Mutational analysis of a minibinder against a bacterial cytokinin riboside 5'-monophosphate phosphoribohydrolase

The binder covers a largely helical surface of the bacterial enzyme cytokinin riboside 5'-monophosphate phosphoribohydrolase, together with adjoining strands and loops. This surface mixes nonpolar side chains with polar and charged ones. All structures and outcomes described here come from computation, and none has been measured in the laboratory.

Target sequence: MRRVALFTGSSPGADARWSQAAVELTRSFARRGVGIVYGGASVGLMGAVADAALEEGAEVIGVIPRSVFSAEVPHHGLTGLHEVESMHERKALMASYADAFVALPGGIGTLEEIFEVWTWQQIGLHDKPVAFYDVHGYWQPLLAALDHMVEAGFVRASARDGLVVADNPDGLWAALSPAAPSTP

Starting binder, 71 residues: SRPEELRRRYLSWENVTEESFDYVIEVFEEAGADELADEVKRLKERAREEGDYNQYKIALGVFIKDFIARQ

The predicted pose of the binder on its target:
């Protein structure tokens, strides 16, 4: 795995443990030599994630639409910053650059992003892992709702079973790595 | 149909080339999907500058999906 896309909230949340967990995961992947793909902002939790990866010497690729510059300040310290024309182009490029997709704790925007790449996987646009970093049980209410949708027949059991869920950096790394060849 | 044929071709491509991008642009322009065609043109330019069209295969597929959904 060369690069991981990290989707996260624009705010740090109500408790420092969310940002601490996001940064810890980021450093863990960076120390493994994994590059980071993210939204390209220099502030908030996105900026903290990017800065943590850069401190560990990782490649950091940002993709930021010009249309959001009033709300998102571009990060000019990255290994690469790609300015695009739309949010749609942002997600498409991020999906091309990354080998796996991880939802960190976040809100509706994080859900929109992770569900879109999950849908793309389900229709065969890619075969890359889609993961929830369920630190401190953050995603458990959502996962329960998805399990309800499976039971009700609106989400395939195979789709739900294909989601990666882990609550610590080593567990997430192990779950994202089984697709890597295990050479005898 | 034209959109279904495009989807089937995309799914059959193991590798995408400059010609793959040109075909998609042509299909989008013929259908009047000029904004999507412009997105693919920008994507093609990135691929050409980097010398790697396959890097952008997934992004191309995303734009094809959006085209199909608008039909």
């Amino acid at each position: 795995m060369r690069r991981v896309a990290l989707f996260t909230g624009s705010s740090p949340g109500a408790d420092a443990r969310w940002s601490q967990a996001a940064v810890e995961l980021t450093r863990s992947f960076a120390r493994r030599g994994v590059g980071i793909v993210y939204g390209g902002a220099s502030v908030g939790l996105m900026g903290a994630v990017a800065d943590a990866a850069l401190e560990e010497g990782a490649e950091v690729i940002g993709v930021i639409p010009r249309s959001v510059f009033s709300a998102e300040v571009p990060h000019h310290g990255l290994t690469g910053l790609h300015e695009v024309e739309s949010m749609h182009e942002r997600k498409a490029l991020m999906a091309s650059y990354a080998d796996a997709f991880v939802a960190l704790p976040g809100g509706i925007g994080t859900l929109e992003e992770i569900f879109e790449v999950w849908t793309w996987q389900q229709i065969g646009l890619h075969d890359k892992p889609v993961a929830f970093y369920d630190v401190h049980g953050y995603w458990q209410p959502l996962l329960a709702a998805l399990d309800h949708m499976v039971e009700a027949g609106f989400v395939r059991a195979s789709a739900r079973d294909g989601l990666v869920v882990a609550d610590n950096p080593d567990g997430l790394w192990a779950a994202l790595s089984p697709a890597a060849p295990s050479t005898p | 149909s034209r959109p279904e044929e495009l989807r089937r071709r995309y799914l059959s491509w193991e590798n995408v080339t400059e010609e793959s991008f040109d075909y998609v642009i042509e299909v989008f322009e013929e259908a009047g999907a000029d904004e999507l065609a412009d997105e693919v043109k920008r994507l093609k330019e990135r691929a050409r500058e980097e010398g790697d069209y396959n890097q952008y295969k997934i992004a191309l597929g995303v734009f094809i999906k959006d085209f199909i959904a608008r039909q």

In the starting model, binder helix 4 lies across the target's Ala92, Ser96 and Tyr97 and reaches His88, Trp120 and the loop around Leu125. Helix 3 contributes Arg42 and Arg46, both paired with the target's Glu89. Each step mutates the parent sequence, meaning the best design so far, and is compared with it. Mutations always refer to the binder.

1. Ala59Ile is predicted to impair binding severely. In helix 4, Ala59 rests against the target's Ala92, while its backbone hydrogen-bonds to Ser96. With isoleucine, no reliable bound arrangement emerges. The likely reason is that a branched side chain cannot fit where the two helices approach so closely.

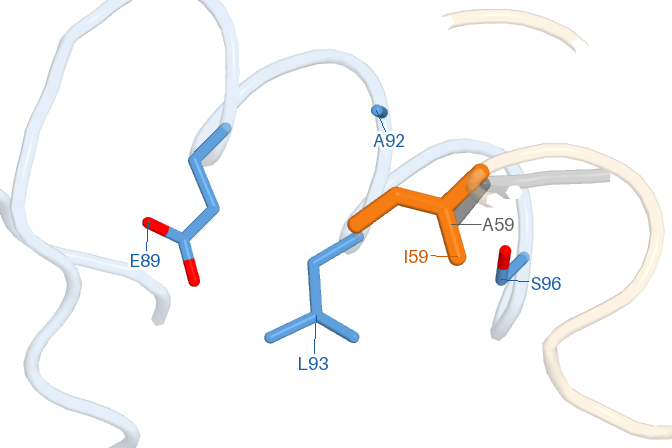
Ala59Ile beside the target's Glu89, Ala92, Leu93 and Ser96, with the old side chain in gray, the new one in orange and target residues in blue. These views use one predicted model apiece and draw its polar contacts as dashes; some don't hold up in repeat predictions, and the text doesn't count them.

2. Glu50Gln scores level with the parent sequence and is not kept. Glu50, in helix 3, only grazes the target's His82 and Tyr97, and glutamine makes no persistent contact. The charge appears to matter little in this background.

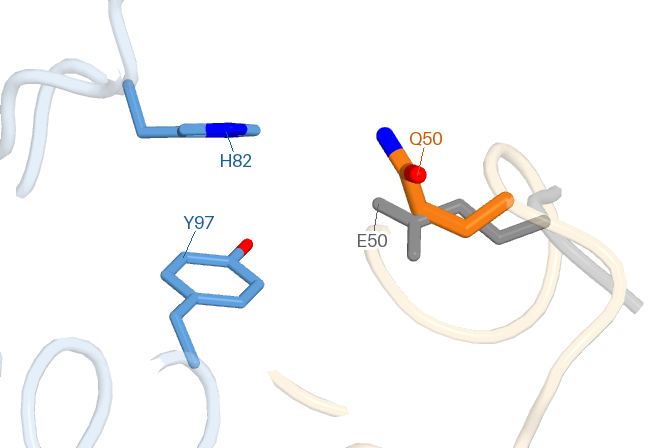
Glu50Gln near the target's His82 and Tyr97.

3. Tyr10Leu with Asp66Thr underperforms in silico. Position 10, in helix 1, brushes the target's Leu125 with either side chain. In helix 4, Thr66 retains the aspartate's hydrogen bond to the target's His88 but no longer packs against it, and the binder's Arg46 loses its salt bridge to Glu89. These losses may explain the decline, although neither mutation is tested alone.

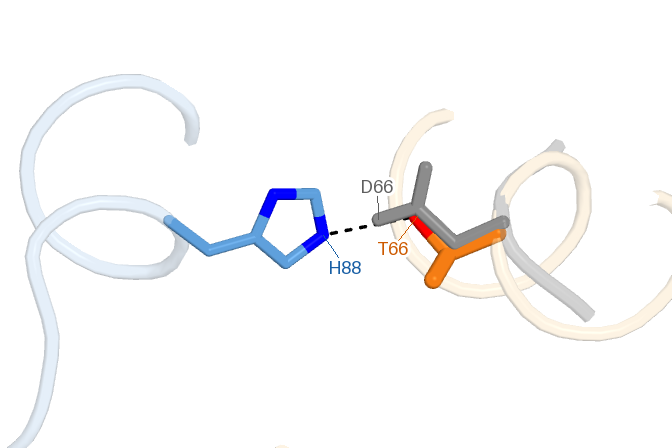
Asp66Thr beside the target's His88.

4. Val62Pro is predicted to destabilize the complex greatly. Val62 sits against the target's Ala92 and Trp120, whereas the proline variant cannot be placed on the target with confidence. Proline lacks the amide hydrogen needed for helical hydrogen bonding, so it probably distorts helix 4 in the middle of the interface.

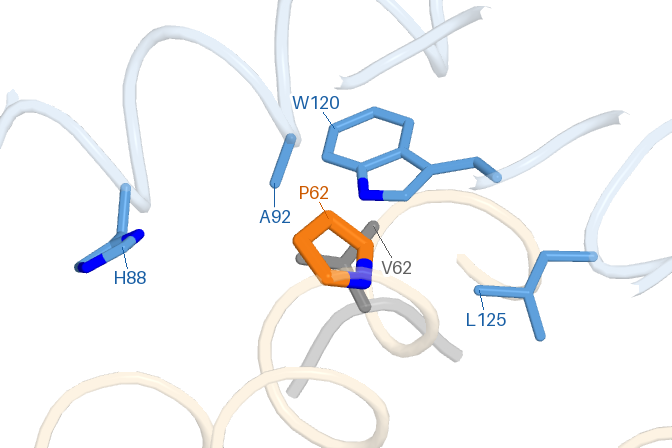
Val62Pro with the target's His88, Ala92, Trp120 and Leu125.

5. Together, Arg46Leu and Ala59Ser score below the parent sequence. Leucine keeps the contact with the target's Leu93 but gives up the arginine's salt bridge to Glu89 and hydrogen bonds to His82 and the Glu83 backbone. Ser59 preserves the alanine's contacts and adds hydrogen bonds to Ser96 and the Ala92 backbone, while the binder's Tyr56 gains contact with Leu93. The cost could lie in the lost arginine interactions, in burying a hydroxyl in a tight space, or in both.

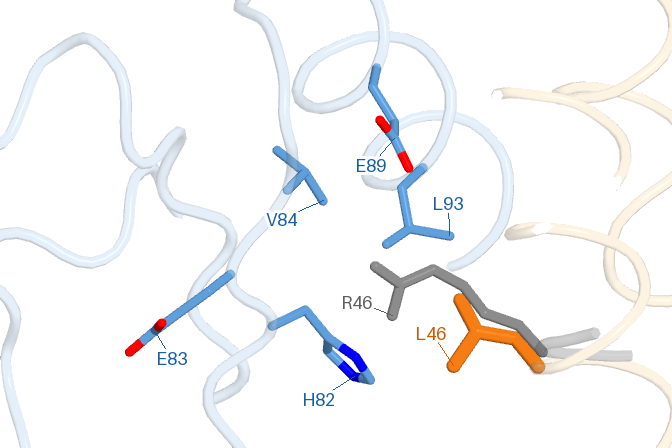
Arg46Leu with the target's His82, Glu83, Val84, Glu89 and Leu93.

6. Arg42Thr is predicted to impair binding. From helix 3, Arg42 lies along the target's Glu85 and forms a salt bridge with Glu89, which the short, neutral threonine scarcely reaches. The binder's Phe63 also loses contact with His88, although Tyr56 gains Leu93. This acidic patch seems to favor a long, positively charged partner.

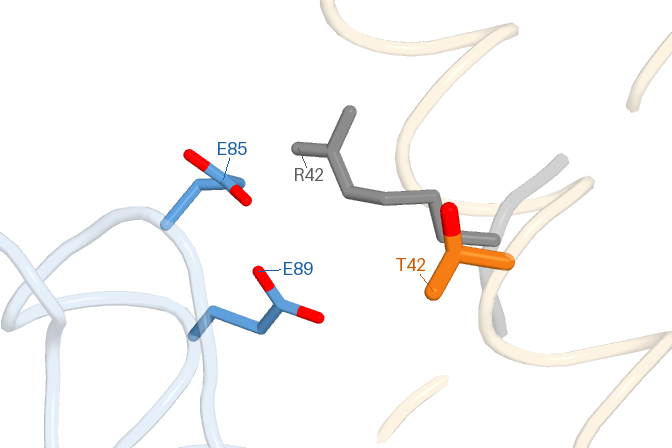
Arg42Thr opposite the target's Glu85 and Glu89.

7. Tyr56His outperforms the starting design in silico and becomes the parent sequence. In helix 4, the tyrosine packs against and hydrogen-bonds to the target's Tyr97; histidine gives up that bond and nestles against both Ser96 and Tyr97. The binder's Glu50 now packs against Tyr97 and hydrogen-bonds to it, while the backbone of Gln55 loses its bond to Ser96. The smaller ring plausibly leaves room for Glu50 to engage the target.

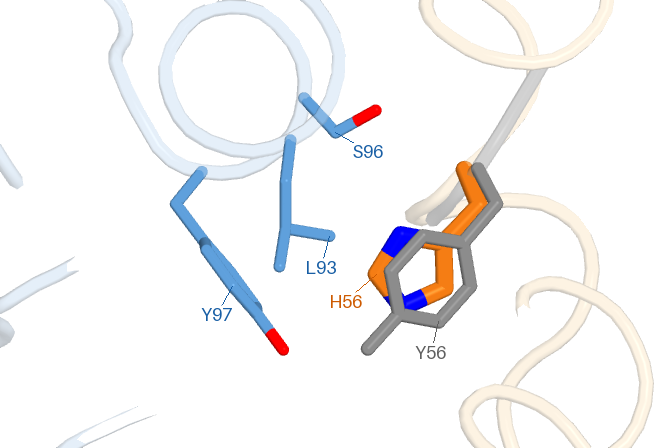
Tyr56His with the target's Leu93, Ser96 and Tyr97.

8. Arg46Ile is predicted to improve binding and is carried forward. In the current parent sequence, Arg46 hydrogen-bonds to the target's His82 and lies against His82 and Leu93, but no longer pairs with Glu89. Isoleucine keeps only the Leu93 contact. A compact nonpolar group may cover Leu93 at less cost than a flexible, charged one. The leucine of step 5 is no clean comparison, since it comes with Ala59Ser and a different parent sequence.

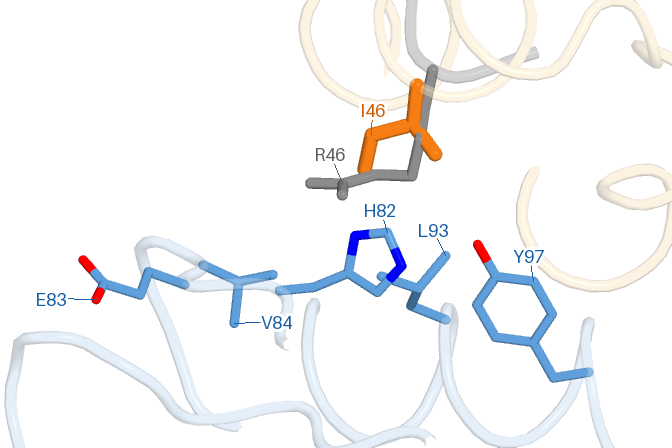
Arg46Ile with the target's His82, Glu83, Val84, Leu93 and Tyr97.

9. Ile46Asn scores far below the parent sequence. Packing against the target's Leu93 gives way to glancing contacts with His82, Leu93 and Tyr97. In helix 4, Ile58 also loses Ala95 and Phe63 loses His88. A short polar amide is presumably a poor cover for leucine, which supports a nonpolar role for position 46.

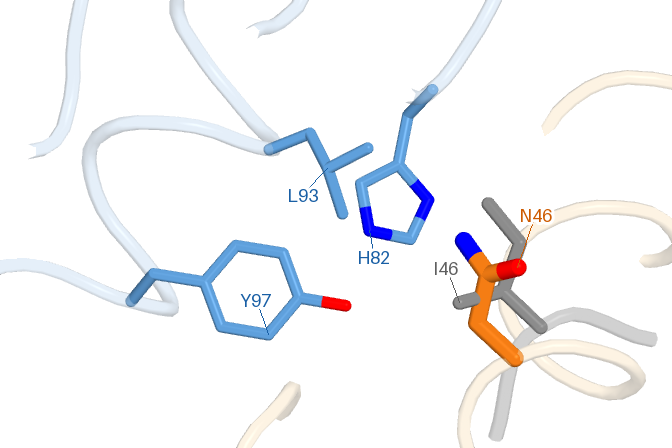
Ile46Asn among the target's His82, Leu93 and Tyr97.

10. The combination of Glu50Asp and Ala59Phe is predicted to destabilize the complex severely. Asp50 preserves the glutamate's interactions with the target's Tyr97. Phe59 spreads over Glu89, Ala92 and Leu93 but loses the backbone hydrogen bond to Ser96. New hydrogen bonds form from the binder's Tyr10, Gln55 and His56, yet Gln55 releases the Ser96 backbone, Ile58 leaves Lys128 and Phe63 leaves Ala92. Given step 1, a bulky ring displacing helix 4 is the likelier cause, though the pair is not separated.

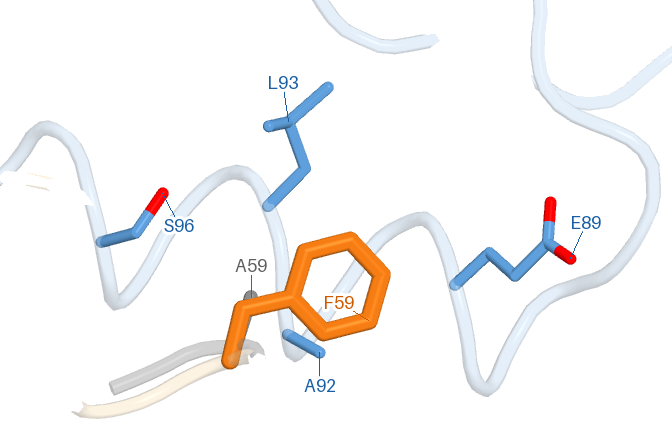
Ala59Phe with the target's Glu89, Ala92, Leu93 and Ser96.

11. Ile58Phe underperforms in silico by a wide margin. Ile58, in helix 4, fits against the target's Ala95, His126 and Lys128. Phenylalanine trades Lys128 for Trp120 and Leu125, and the binder's Ile46 gains contact with His82. The contacts alone do not explain the decline, but the rigid ring may be too large for this recess.

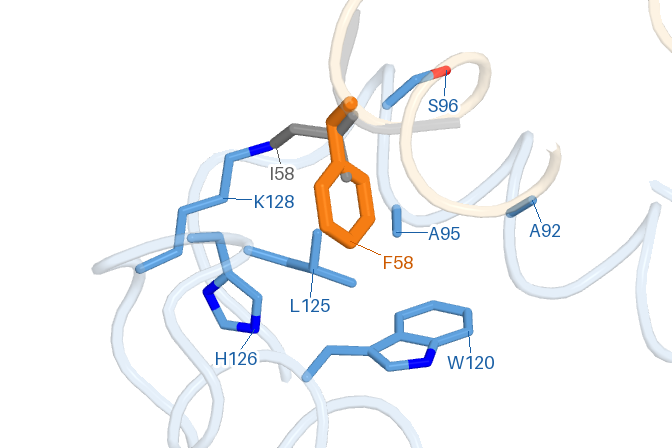
Ile58Phe with the target's Ala92, Ala95, Ser96, Trp120, Leu125, His126 and Lys128.

12. Ile58Leu with Lys65His scores above the parent sequence, and both mutations are retained. Leu58 keeps the target's Ala95, His126 and Lys128 and adds Leu125. Further along helix 4, Lys65 touches only Ile123 in the parent sequence, whereas histidine lies against both Ile123 and Leu125. The binder's Ile46 also gains His82. Fuller coverage of the nonpolar Leu125 is a reasonable explanation, but neither mutation can be credited alone.

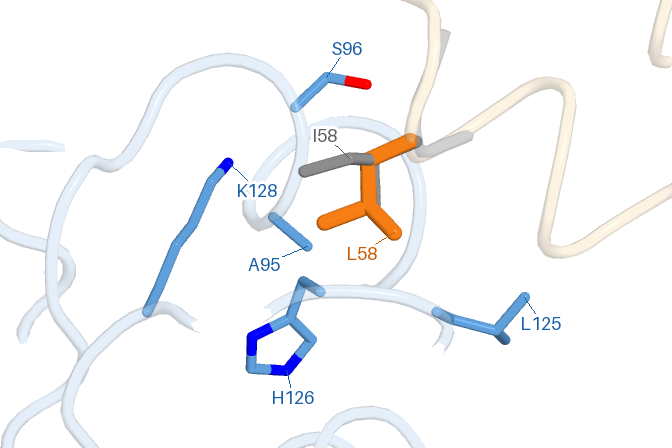
Ile58Leu with the target's Ala95, Ser96, Leu125, His126 and Lys128.

13. Tyr10Trp with Leu58Val leaves predicted binding essentially unchanged, so the parent sequence stands. Tryptophan packs against the target's Leu125, which tyrosine only skims. The shorter Val58 retains Ala95 and His126 but loses Leu125 and Lys128, and the binder's Ile46 slips from His82. The gain and losses may cancel, or each may simply matter little.

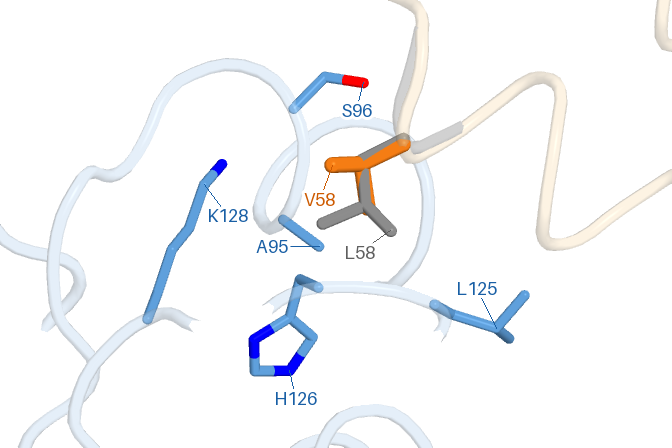
Leu58Val with the target's Ala95, Ser96, Leu125, His126 and Lys128.

14. A large impairment of binding is predicted for Ala59Leu. Leucine touches the target's Ala92 and Leu93, but the backbone hydrogen bond to Ser96 disappears. Although the binder's Gln55 and His56 gain bonds to Ser96 and Leu58 reaches Trp120, helix 3 loosens: Arg42 loses its packing against Glu85, and Ile46 loses both His82 and Leu93. Added bulk at position 59 again appears to wedge the surfaces apart.

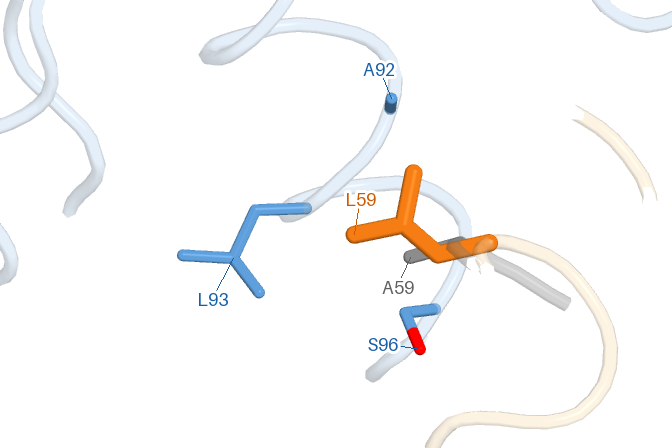
Ala59Leu against the target's Ala92, Leu93 and Ser96.

15. Phe63Tyr performs on a par with the parent sequence in silico and is set aside. Phe63, in helix 4, lies across the target's His88, Glu89 and Ala92, while tyrosine keeps only Ala92. The binder's Glu39 also ceases to sit near the like-charged Glu89, and this relief may offset the reduced packing.

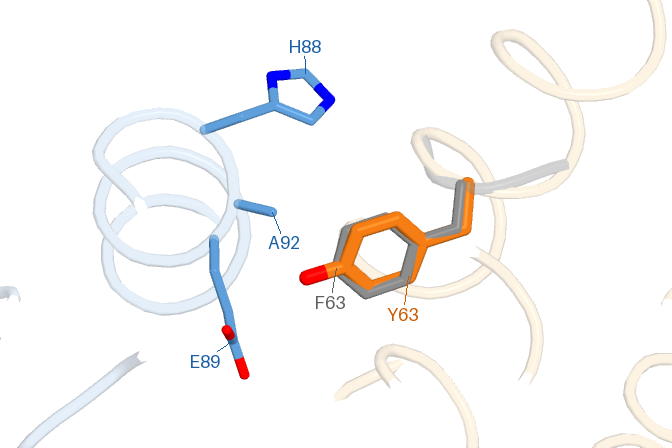
Phe63Tyr with the target's His88, Glu89 and Ala92.

16. Tyr10Phe has no appreciable effect on the predicted stability of the complex and is not adopted. Removing the hydroxyl turns a marginal contact with the target's Leu125 into no lasting contact, consistent with a peripheral role for this position.

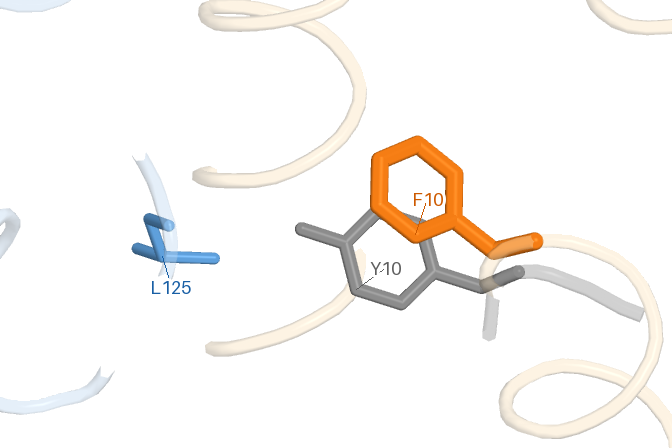
Tyr10Phe near the target's Leu125.

17. Leu43Glu with Gln55Lys scores far below the parent sequence. In helix 3, Leu43 hardly meets the target's Leu93, and glutamate only grazes Leu93 and Ser96. In helix 4, Gln55 hydrogen-bonds to the target's Arg2 and the Ser96 backbone; lysine loses both bonds and brings a positive charge near Arg2 and Arg3, though it still lies against Tyr97. The binder's Ile46 also loses His82, and His56 loses Ser96. Repulsion is a plausible cause, but a charge at position 43 could also disturb the binder's own packing.

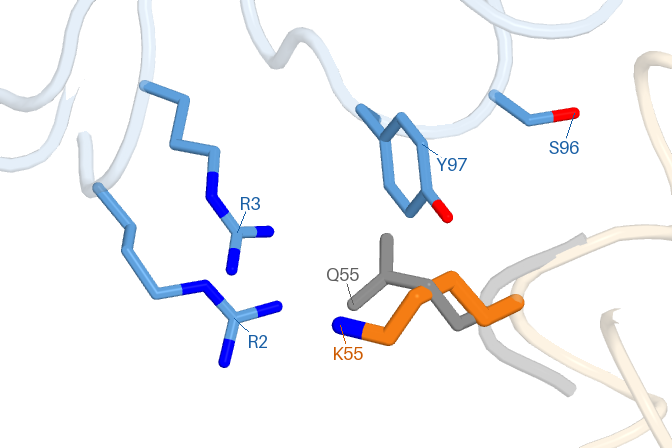
Gln55Lys with the target's Arg2, Arg3, Ser96 and Tyr97.

18. His56Tyr with Asp66Glu is predicted to destabilize the complex, and the parent sequence is kept. Glu66 reproduces the aspartate's hydrogen bond and packing with the target's His88. Tyr56 exchanges the Ser96 contact for Leu93 and again hydrogen-bonds to Tyr97. The binder's Gln55 regains its backbone bond to Ser96, but Glu50 stops packing against Tyr97 and Ile46 loses His82. This partial reversal of step 7 points to the tyrosine, although a cost from Glu66 cannot be excluded.

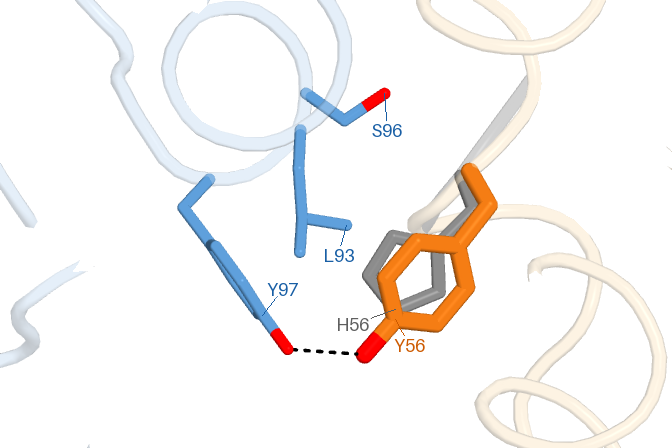
His56Tyr with the target's Leu93, Ser96 and Tyr97.

The best design is that of step 12, carrying Arg46Ile, Tyr56His, Ile58Leu and Lys65His. It scores far above the starting design, and its interface is predicted with confidence.

Final sequence: SRPEELRRRYLSWENVTEESFDYVIEVFEEAGADELADEVKRLKEIAREEGDYNQHKLALGVFIHDFIARQ

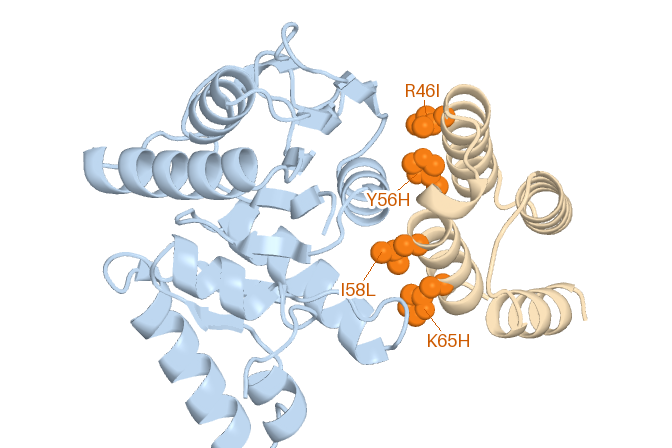
The final complex, with the target in pale blue, the binder in pale orange and the side chains that differ from the start as orange spheres.

On this target, the predictions favor an intact helix 4 lying close against the surface, with a small alanine at position 59 facing the target's Ala92 and Ser96, and valine at 62 against Ala92 and Trp120. Position 58 suits an aliphatic side chain near Ala95 and the Leu125 loop, with leucine favored in combination with histidine at 65. Phenylalanine or tyrosine serves at 63, and aspartate at 66 supplies a partner for His88. Around the target's Tyr97, the models prefer histidine to tyrosine at 56, with the binder's Glu50 alongside and a neutral glutamine at 55 bonding to Arg2 and Ser96. On helix 3, they favor arginine at 42 for the target's Glu85 and Glu89, and isoleucine at 46 over Leu93.

The predictions argue most strongly against bulk at 59, proline at 62, phenylalanine at 58 and a short polar residue at 46. They also disfavor threonine at 42 and, less certainly, a positive charge at 55 or a negative one at 43. Additional contacts are not in themselves expected to strengthen binding when they come at the expense of the close fit of helix 4.